# Redesigning a minibinder for a chorismate mutase domain, variant by variant

The target is a chorismate mutase domain-containing protein from bacteria.

Target sequence: MMLSTLRDQIDRINRELVGLLGKRLEIAREIARLKKEHRLPILDSERESAIFEEIKCLAIEHQLSSPIVEEIFQIVLDYTKIEMGAI

Starting minibinder sequence: SRQEQVRDLIRKSLIRFKDRFGDASSEDDDDDDRNARNLNLILIFIMVLILFGVQSGIPAEEVIEMIRRVFF

Backbone model:
């Protein structure tokens, strides 16, 4: 297996990761617009708990440290809430 | 402000990460694969902090300095 082929695979994965983060933020902005229209709060602690339960299961399924994956998603959720509050 | 909210997020995330993972964890016997996965996740954690900081208009050097102050 050539090193250049593995680097190309990593590059593709990196592009997909950035793209999915962007899509996730855009969906969050749309959710914020709907919540503002219906005068609902941005924070939804039951939804956040459900997200983290699924993230724990996914981390275990992929043999990743669930505490570290959870910290990464905590940043993503916290940043998302800042963006949603700016709508 | 949005930048202040993002700075606060970065500080809290770094402190929480250090508290959770900073003291123990260097003693596993058959762990080269797990240690590599953990390092990759830590790099992703750092990259996400830098990304969101810069996206919000915070200089990358400031975010890097915040990281260094916590872990130095």
């Amino acid at each position: 297996m050539m090193l250049s082929t593995l680097r190309d695979q990593i590059d593709r994965i990196n592009r997909e990761l950035v793209g999915l983060l962007g899509k996730r933020l855009e969906i969050a902005r749309e959710i914020a617009r709907l919540k503002k229209e219906h005068r609902l709060p941005i924070l939804d602690s039951e939804r956040e708990s459900a997200i983290f339960e699924e993230i724990k299961c996914l981390a275990i399924e992929h043999q990743l440290s669930s505490p570290i994956v959870e910290e990464i998603f905590q940043i993503v959720l916290d940043y998302t809430k800042i963006e949603m509050g700016a709508i | 402000s949005r930048q202040e909210q993002v700075r606060d997020l970065i500080r809290k995330s770094l402190i929480r990460f250090k508290d959770r993972f900073g003291d123990a964890s260097s003693e596993d016997d058959d762990d080269d694969d797990r240690n590599a996965r953990n390092l990759n996740l830590i790099l992703i954690f750092i990259m996400v902090l830098i990304l969101f900081g810069v996206q919000s208009g915070i200089p990358a050097e400031e975010v890097i300095e915040m990281i260094r102050r916590v872990f130095f």

Every structure and every binding outcome described here is computed, not measured in a laboratory.

## Q5Y and I42S

The starting design is the first incumbent, the design each new variant must beat. This variant changes two binder residues. Gln5, on helix 1, lies against the target's Ile82. Ile42, on helix 2, only grazes the target's Ile68. Q5Y brings in a large aromatic ring, while I42S swaps a greasy side chain for a small polar one.

The variant is predicted to bind worse, so the incumbent keeps Gln5 and Ile42. The model no longer places the complex reliably, which means no new contacts can be read. One possible reason is that the bulkier tyrosine fits poorly where glutamine sat, but the two mutations are not separated.

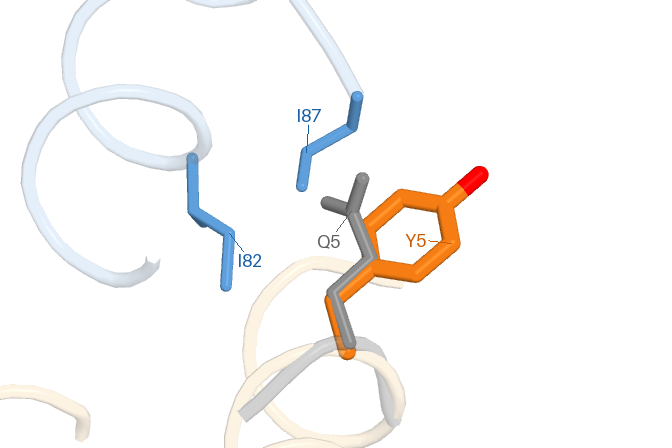
Q5Y in close-up, with the old side chain in gray, the new one in orange, and the target's Ile82 and Ile87 in blue. In every panel, a dashed line is a polar contact in that particular model; only those that persist from model to model count as bonds in the text.

## V6E, L49E and F52Y

All three binder residues touch greasy parts of the target. Val6, on helix 1, rests on Tyr79 and Ile82. On helix 2, Leu49 covers Ile75, and Phe52 covers Ile75, Val76 and Tyr79. The variant puts glutamate at the first two positions and adds a hydroxyl group at the third.

The predicted effect is strongly negative, and the incumbent stands. Again the model offers no dependable arrangement of the two proteins. Placing two negative charges against hydrophobic side chains probably costs a good deal, though the share owed to each mutation is unknown.

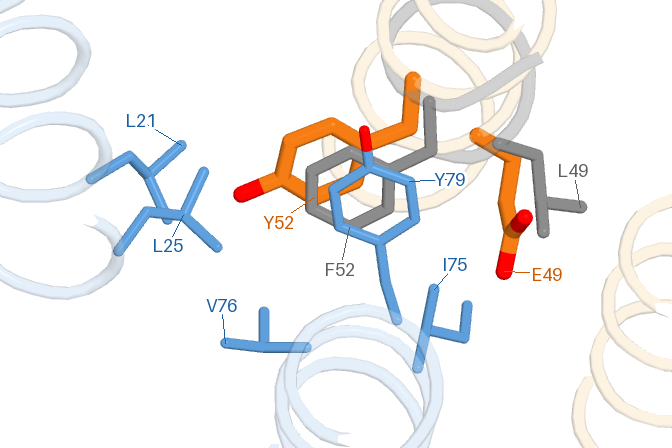
F52Y and L49E, laid onto the earlier design's pose, near the target's Leu21, Leu25, Ile75, Val76 and Tyr79.

## Q55R

This is a single mutation near the end of binder helix 2. Gln55 makes only slight contact with the target's Tyr79. Arginine is longer and positively charged, and the target has both acidic residues and an arginine nearby.

The modelled interaction gets much stronger, and Q55R is carried forward in a new incumbent. Arg55 forms salt bridges with the target's Glu26 and Glu83, hydrogen-bonds to Tyr79, and lies against Leu25 and Tyr79. The binder's Ser56 also gains a hydrogen bond to Tyr79. Arg55 does sit close to the target's Arg29, a like charge, but attraction to the two glutamates likely outweighs that. Because the mutation is alone, the gain can be assigned to it.

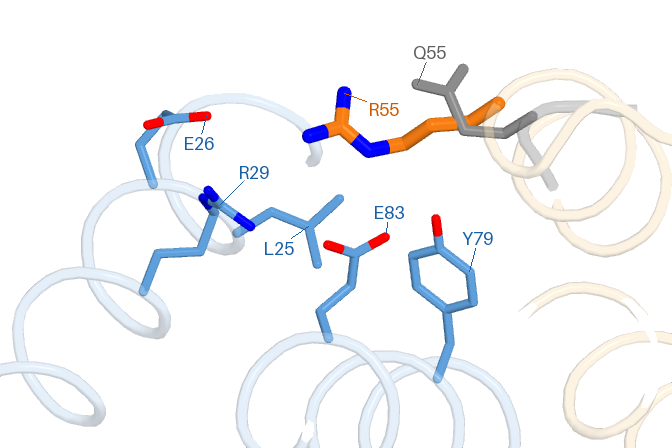
Q55R beside the target's Leu25, Glu26, Arg29, Tyr79 and Glu83.

## R2F, S13F, N38Y and F52Y

Four binder residues change, and each has a contact to lose. Arg2 forms a salt bridge with the target's Glu83, Ser13 sits against Ile75, Asn38 rests on Ile68, and Phe52 covers Ile75, Val76 and Tyr79. The first three become large aromatic residues, and Phe52 becomes tyrosine.

This variant is predicted to bind far worse, and all four original residues stay. No trustworthy placement emerges, so the fate of each contact is unknown. Size is a plausible problem, since three positions gain bulky rings at once, and R2F also removes a charge that was paired with Glu83.

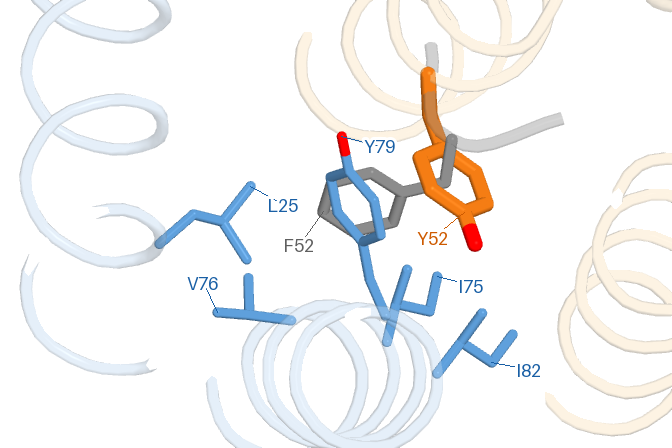
F52Y near the target's Leu25, Ile75, Val76, Tyr79 and Ile82.

## L9Q and F52S

Here two hydrophobic binder residues become polar. Leu9, on helix 1, lies over the target's Asp78, Tyr79 and Ile82. Phe52, on helix 2, covers Ile75, Val76 and Tyr79.

The modelled interaction becomes much weaker, and the incumbent is unchanged. The complex can't be placed with any assurance. Both mutations remove greasy surface from neighboring parts of the interface, and serine is also far smaller than phenylalanine, so lost hydrophobic contact is the likely reason. The pair can't be split.

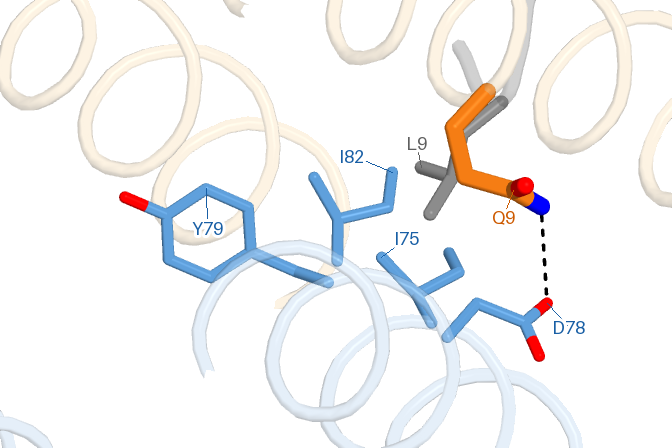
L9Q near the target's Ile75, Asp78, Tyr79 and Ile82.

## F17M and V48T

Phe17, on binder helix 1, packs against the target's Ile68 and Glu71. Val48, on helix 2, packs against Ile75. Methionine is flexible and still hydrophobic. Threonine is close to valine in size but carries a hydroxyl group.

The predicted effect is strongly negative, so Phe17 and Val48 remain. Met17 keeps both of its predecessor's contacts, whereas Thr48 only skims Ile75 and Val76. Elsewhere, the binder's Phe21 loses its contact with Glu71. The weaker hold on Ile75 may contribute, but these modest changes don't fully explain so large a drop.

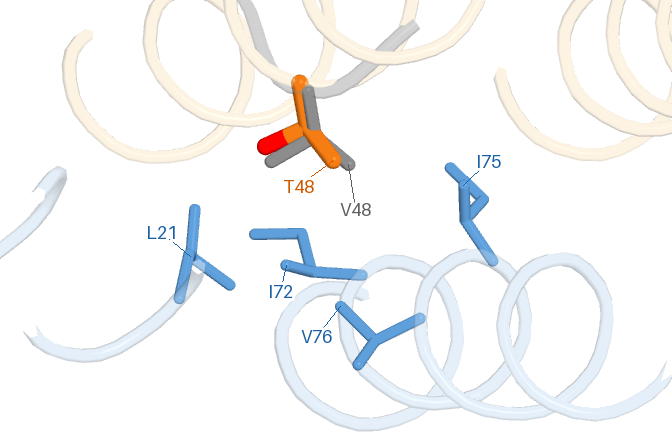
V48T near the target's Leu21, Ile72, Ile75 and Val76.

## F21N and G22P

These neighbors sit in the loop after binder helix 1. Phe21 lies across the target's Pro67, Ile68 and Glu71, while Gly22 has no lasting contact with the target. The variant trades the aromatic ring for a small polar side chain and the flexible glycine for rigid proline.

It is predicted to bind worse, and neither mutation is kept. Asn21 hardly reaches Pro67 and Ile68, and Arg55 loses its salt bridge with Glu26. There are gains too: Gln5 hydrogen-bonds to the backbone of the target's Ile87, and Phe45 packs on Glu71. The likeliest cost is the lost aromatic surface at position 21, though the proline's effect is not isolated.

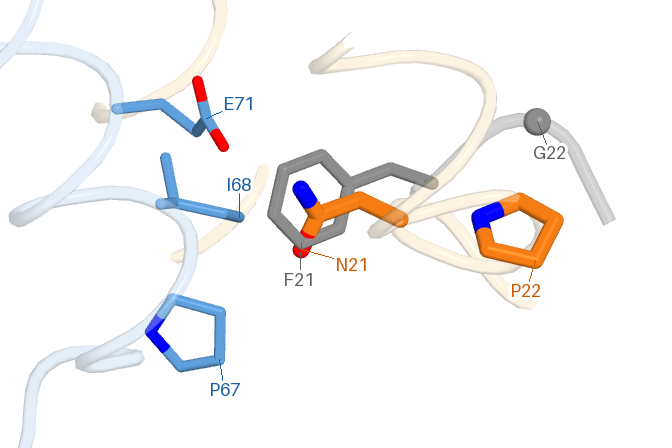
F21N and G22P near the target's Pro67, Ile68 and Glu71.

## F17M, F21N and N35S

Phe17 touches the target's Ile68 and Glu71, and Phe21 touches Pro67, Ile68 and Glu71. Asn35, at the start of binder helix 2, has no steady contact. Both aromatic rings are replaced, one by methionine and one by asparagine, and Asn35 becomes serine.

The modelled interaction weakens, and the incumbent holds its place. Met17 keeps Glu71 but not Ile68, Asn21 reaches nothing steadily, and Ser35 is as uninvolved as Asn35 was. With less greasy surface over Ile68, a weaker prediction is understandable, but the three mutations share the result.

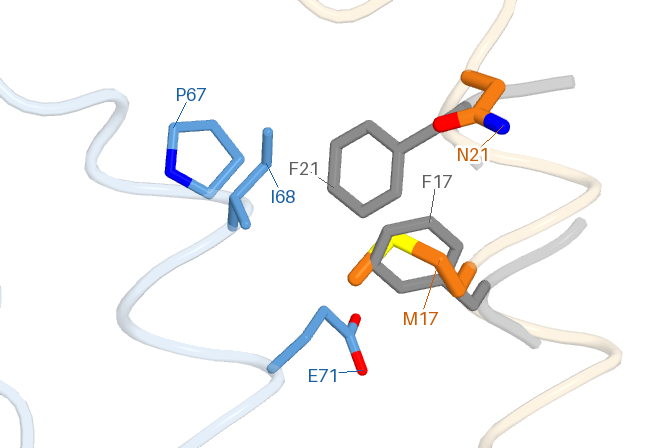
F17M and F21N near the target's Pro67, Ile68 and Glu71.

## R11E, D19R and F21N

Arg11 and Asp19, both on binder helix 1, have no steady contact with the target, and each has its charge reversed. Phe21 again gives up its place over the target's Pro67, Ile68 and Glu71 to asparagine.

This variant is predicted to bind much worse, and nothing is carried forward. Glu11 and Arg19 still make no steady contact, and Asn21 only brushes the three residues Phe21 covered. Phe45 gains packing on Glu71. Losing the ring at position 21 probably hurts, but the contacts don't show what the charge reversals do.

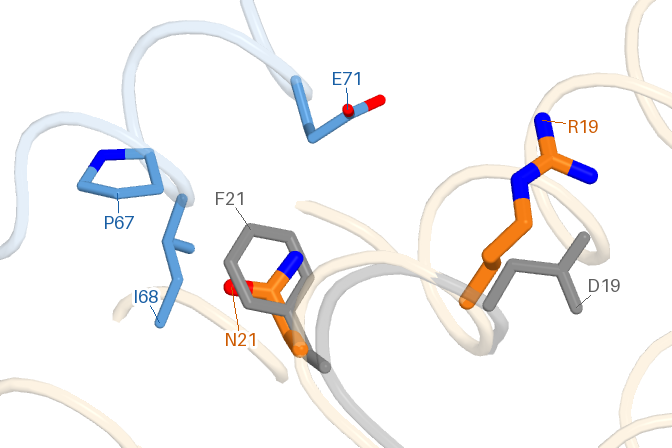
F21N and D19R near the target's Pro67, Ile68 and Glu71.

## R20E, R37K, F45H and L49I

Arg20, on binder helix 1, forms a salt bridge with the target's Glu71. On helix 2, Arg37 hydrogen-bonds to the backbone of Gln63 and packs on Gln63 and Leu64, Phe45 covers Ile72 and Ile75, and Leu49 sits on Ile75. The mutations reverse a charge, exchange one basic residue for another, replace phenylalanine with the more polar histidine, and reshape a leucine into isoleucine.

The predicted effect is negative and large, so all four original residues stay. Glu20 now faces Glu71 with the same charge. Lys37 keeps only Leu64, His45 keeps only Ile72, and Ile49 still packs on Ile75. Phe21 loses Glu71 and Val48 loses Ile75, while Leu9 gains Ile75. Repulsion between the two glutamates is a likely contributor among several.

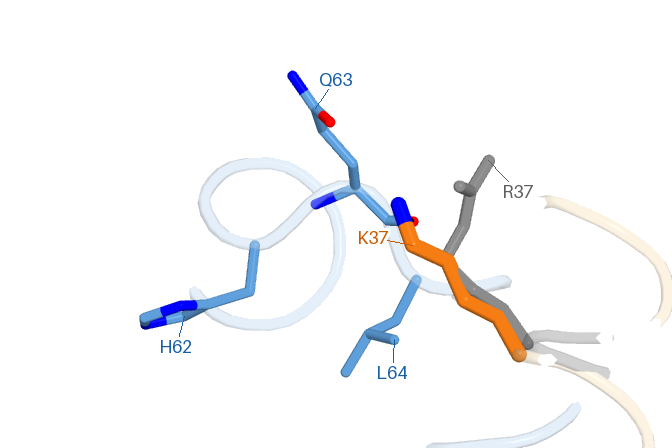
R37K near the target's His62, Gln63 and Leu64.

## R20K, L41F and L49T

Arg20 pairs with the target's Glu71. Leu41, on binder helix 2, nestles among Leu64, Ser65, Ile68, Val69 and Ile72, and Leu49 packs on Ile75. Lysine preserves the charge, phenylalanine adds bulk, and threonine is smaller and more polar than leucine.

The variant is predicted to bind far worse, leaving the incumbent as it was. Lys20 keeps the salt bridge. Phe41 loses Ser65 and Ile72, and Thr49 scarcely meets Ile75, although Leu9 gains contact there. Arg37, itself unchanged, loses its contacts with Gln63 and Leu64. The larger ring at position 41 may disturb this crowded region, but that mutation is not tested alone.

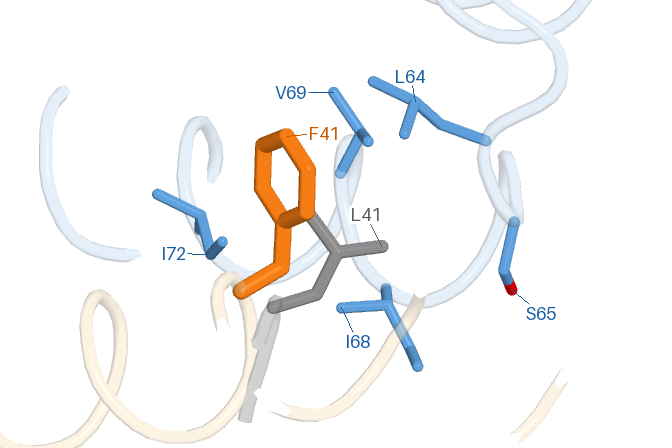
L41F near the target's Leu64, Ser65, Ile68, Val69 and Ile72.

## F21N

The loop mutation now stands by itself. In the incumbent, Phe21 packs against the target's Pro67, Ile68 and Glu71.

Alone, F21N is predicted to bind worse, and Phe21 stays. Asn21 makes only light contact with the same three target residues, and added packing of Phe45 on Glu71 does not make up the difference. The simplest inference is that asparagine is too small and polar to replace the ring in this setting.

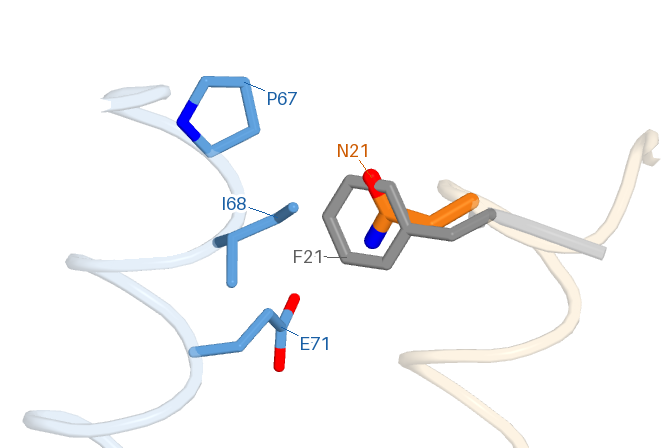
F21N near the target's Pro67, Ile68 and Glu71.

## G22P and L43E

Neither binder residue has a steady contact with the target. Gly22 lies in the loop after helix 1, and Leu43 is on helix 2. Proline stiffens the backbone, and glutamate replaces a greasy side chain with a charged one.

The pair is predicted to bind better, and both mutations enter the incumbent. Pro22 and Glu43 still make no steady contact, so the interface does not explain the gain. An effect on the binder itself is possible, but which mutation matters is unknown.

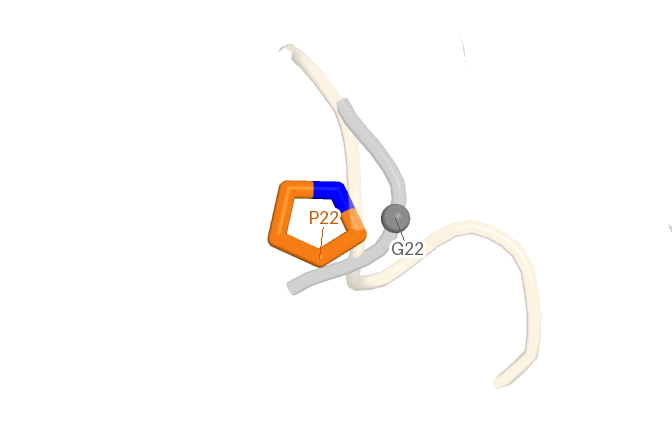
G22P in close-up, with no target residue near enough to be drawn.

## K12R, F17M, F21N and N40S

Phe17 currently packs on the target's Glu71, and Phe21 covers Pro67, Ile68 and Glu71. Lys12, on binder helix 1, and Asn40, on helix 2, have no steady contacts. K12R keeps the positive charge, and N40S shortens a polar side chain.

The modelled interaction gets stronger, and all four mutations are carried forward. Met17 packs on Ile68 and Glu71, Asn21 retains Ile68, and Arg12 lightly touches Asp78. Arg16 gains a salt bridge with Asp78, and Ile42 packs on Ile68. These added contacts may offset the smaller residue at position 21. F21N therefore depends on its surroundings, and no single mutation earns the credit.

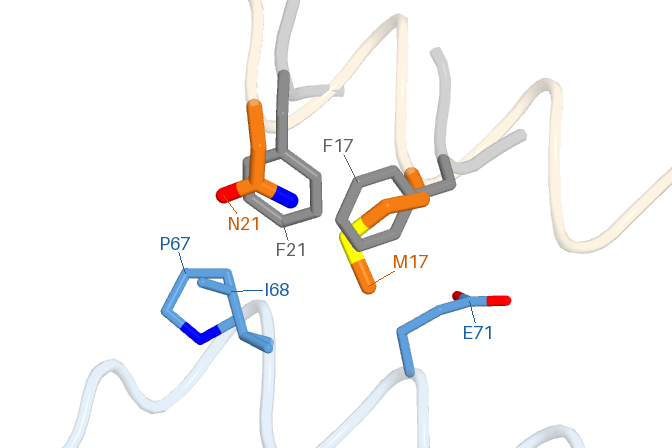
F21N and F17M near the target's Pro67, Ile68 and Glu71.

## Q5T, L9M and F52Y

Gln5 sits on the target's Ile82, Leu9 on Asp78, Tyr79 and Ile82, and Phe52 on Ile75, Val76 and Tyr79. Threonine is shorter than glutamine, methionine is more flexible than leucine, and tyrosine adds a hydroxyl group to phenylalanine's ring.

The result is a predicted loss of binding, and the incumbent keeps its original three residues. All the replacements preserve the listed contacts. The only recorded loss is Arg2's packing on Ile82, which is thin evidence for a cause. A polar hydroxyl in greasy surroundings could hurt, but the contacts do not settle it.

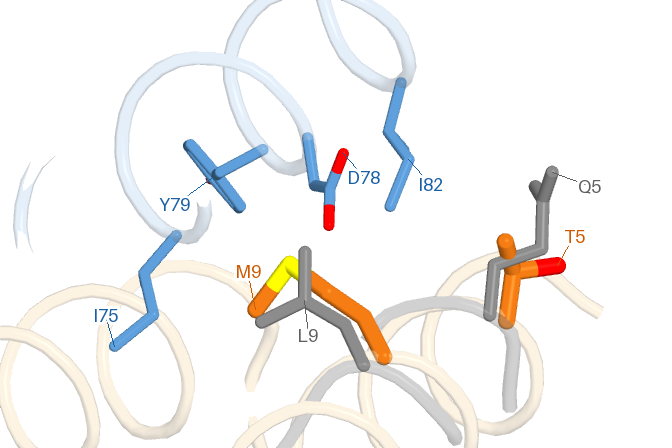
L9M and Q5T near the target's Ile75, Asp78, Tyr79 and Ile82.

## L51V, I64E and I67A

Leu51, on binder helix 2, lightly touches the target's Val18 and Leu21. Ile64 and Ile67 lie on helix 3, without steady target contacts. The mutations trim one greasy residue, replace another with a charged one, and shrink the third.

This combination is predicted to bind better and becomes the incumbent. Val51 packs on Val18, and the binder's Ile44 and Met47 both gain Leu17. In exchange, Arg16 loses its salt bridge with Asp78, Ile42 loses Ile68, and Val48 loses its firm contact with Ile75. Extra hydrophobic contact around Leu17 and Val18 may help, while the helix 3 mutations have no visible role at the interface.

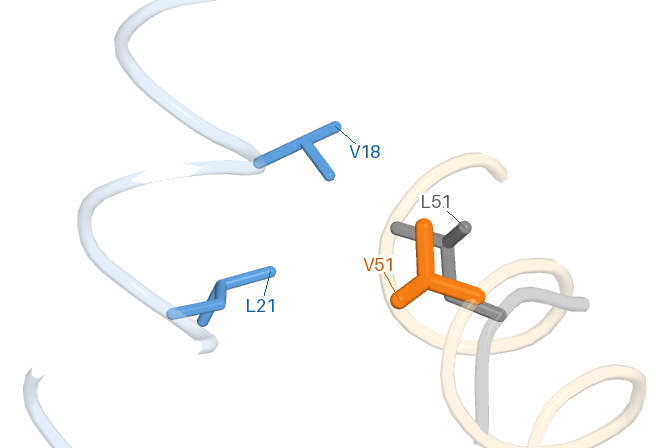
L51V near the target's Val18 and Leu21.

## A24Y, R37I, L41R and R55N

Ala24, in the binder's loop, packs on the target's Ile68. Arg37 hydrogen-bonds to the backbone of Gln63, and Leu41 covers Leu64, Ile68, Val69 and Ile72. Arg55 lies on Leu25 and Tyr79 and forms a salt bridge with Glu83, with Arg29 close by. The mutations insert a large ring, remove two positive charges, and place a new one at position 41.

The modelled interaction is far weaker, so none of the four is kept. Tyr24 and Ile37 have no steady contacts, Arg41 retains only Ile68, and Asn55 keeps just a hydrogen bond to Tyr79. Asn21 loses Ile68, and Ile44 loses Leu17. The uncharged Asn55 cannot pair with Glu83, a probable part of the loss, but four mutations share it.

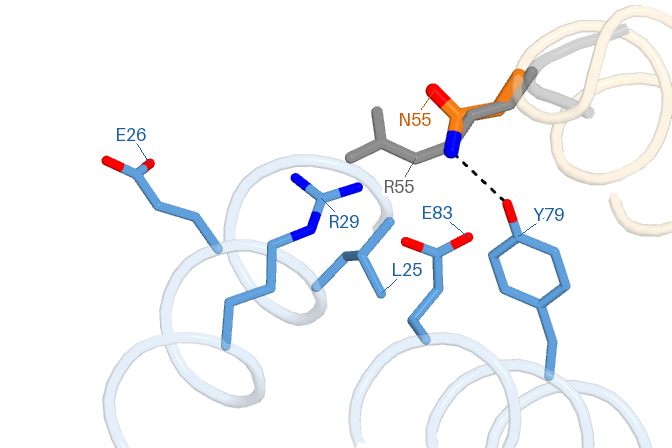
R55N near the target's Leu25, Glu26, Arg29, Tyr79 and Glu83.

## R20L and V48A

Arg20 forms a salt bridge with the target's Glu71. Val48 makes light contact with Leu21, Ile72, Ile75 and Val76. Leucine swaps charge for greasy surface, and alanine reduces the side chain at position 48.

The predicted effect is essentially neutral, and the incumbent remains in place. Leu20 packs on Pro67 and Ile68, and Pro22 gains Ile68. Ala48 just touches Leu21 and Ile75, while Ser13 loses Ile75 and Asn21 loses Ile68. New hydrophobic contact may compensate for the missing salt bridge, although either mutation could be masking the other.

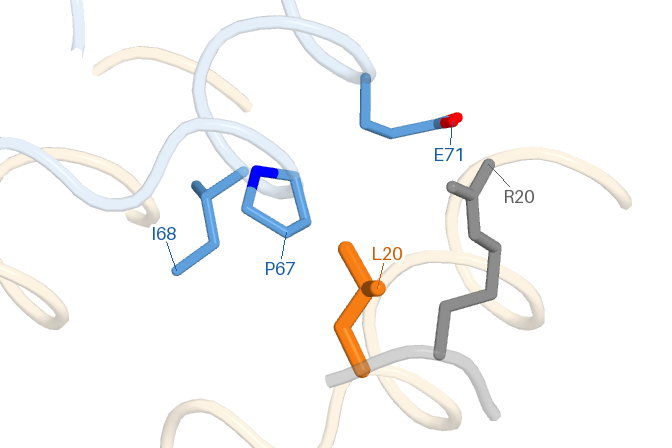
R20L near the target's Pro67, Ile68 and Glu71.

## M17F, S25L and V48T

Met17 packs on the target's Ile68 and Glu71. Ser25, in the binder's loop, has no steady contact, and Val48 lightly touches Leu21, Ile72, Ile75 and Val76. M17F restores the starting design's aromatic residue, S25L adds a greasy side chain, and V48T adds a hydroxyl group.

The variant is predicted to bind better, and its three mutations are accepted. Phe17 retains Ile68 and Glu71, Leu25 makes no steady contact, and Thr48 now packs on Ile75. Asn21 loses its packing on Ile68. The firmer contact with Ile75 may help, but the mutations are not separated.

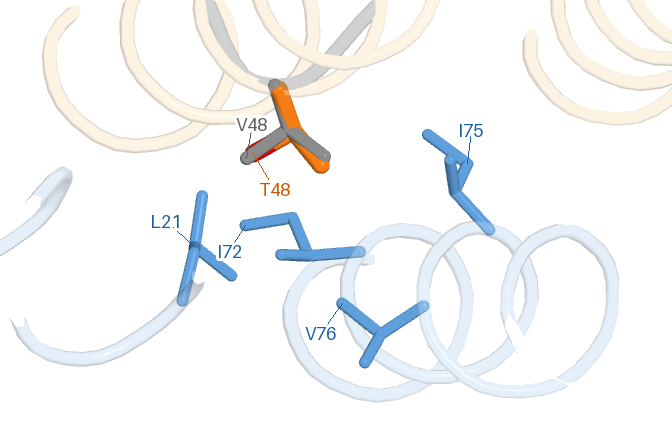
V48T near the target's Leu21, Ile72, Ile75 and Val76.

## The overall best design

The last incumbent is the best design overall, and it is predicted to bind far better than the starting one. It carries K12R, F21N, G22P, S25L, N40S, L43E, V48T, L51V, Q55R, I64E and I67A, with Phe17 back in its original form.

Final minibinder sequence: SRQEQVRDLIRRSLIRFKDRNPDALSEDDDDDDRNARNLSLIEIFIMTLIVFGVRSGIPAEEVEEMARRVFF

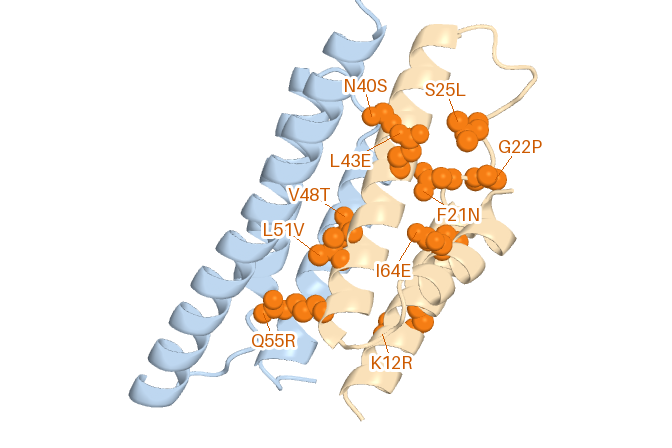
The whole final complex, with the target in pale blue, the binder in pale orange, and side chains that differ from the start shown as orange spheres.

## What this target wants from a binder

The clearest lesson is at binder position 55. The predictions favor arginine, which can pair with the target's acidic Glu83 while contacting Leu25 and Tyr79. This is the one gain traced to a single mutation.

Along binder helix 2, the predictions favor hydrophobic side chains at positions 41, 44, 45, 49 and 52, facing a greasy strip that includes Ile68, Ile72, Ile75 and Tyr79. Leucine at 41 and 49 and phenylalanine at 45 and 52 outlast every replacement tried, though always in combinations. Valine at 51 and threonine at 48 are compatible with the best design, but neither is proven helpful alone.

On helix 1, Val6 and Leu9 cover Tyr79 and Ile82, and polar or charged replacements there appear only in variants with large predicted losses. Position 17 accepts phenylalanine or methionine, depending on its companions. Arg2 and Arg20 suit the nearby acids Glu83 and Glu71. Yet leucine at 20, paired with V48A, costs nothing overall, so that charge is useful rather than clearly essential. Arg37 is worth keeping for its link to Gln63, with the caution that its replacements were never isolated.

What the predictions advise against is negative charge facing Glu71 or the greasy strip, and crowding the interface with several large rings at once. Asparagine at 21 is a reminder about context: it is harmful alone in an earlier background, yet present in the best design. Finally, mutations away from the interface accompany several gains, but their contacts do not explain why, so they offer no general rule.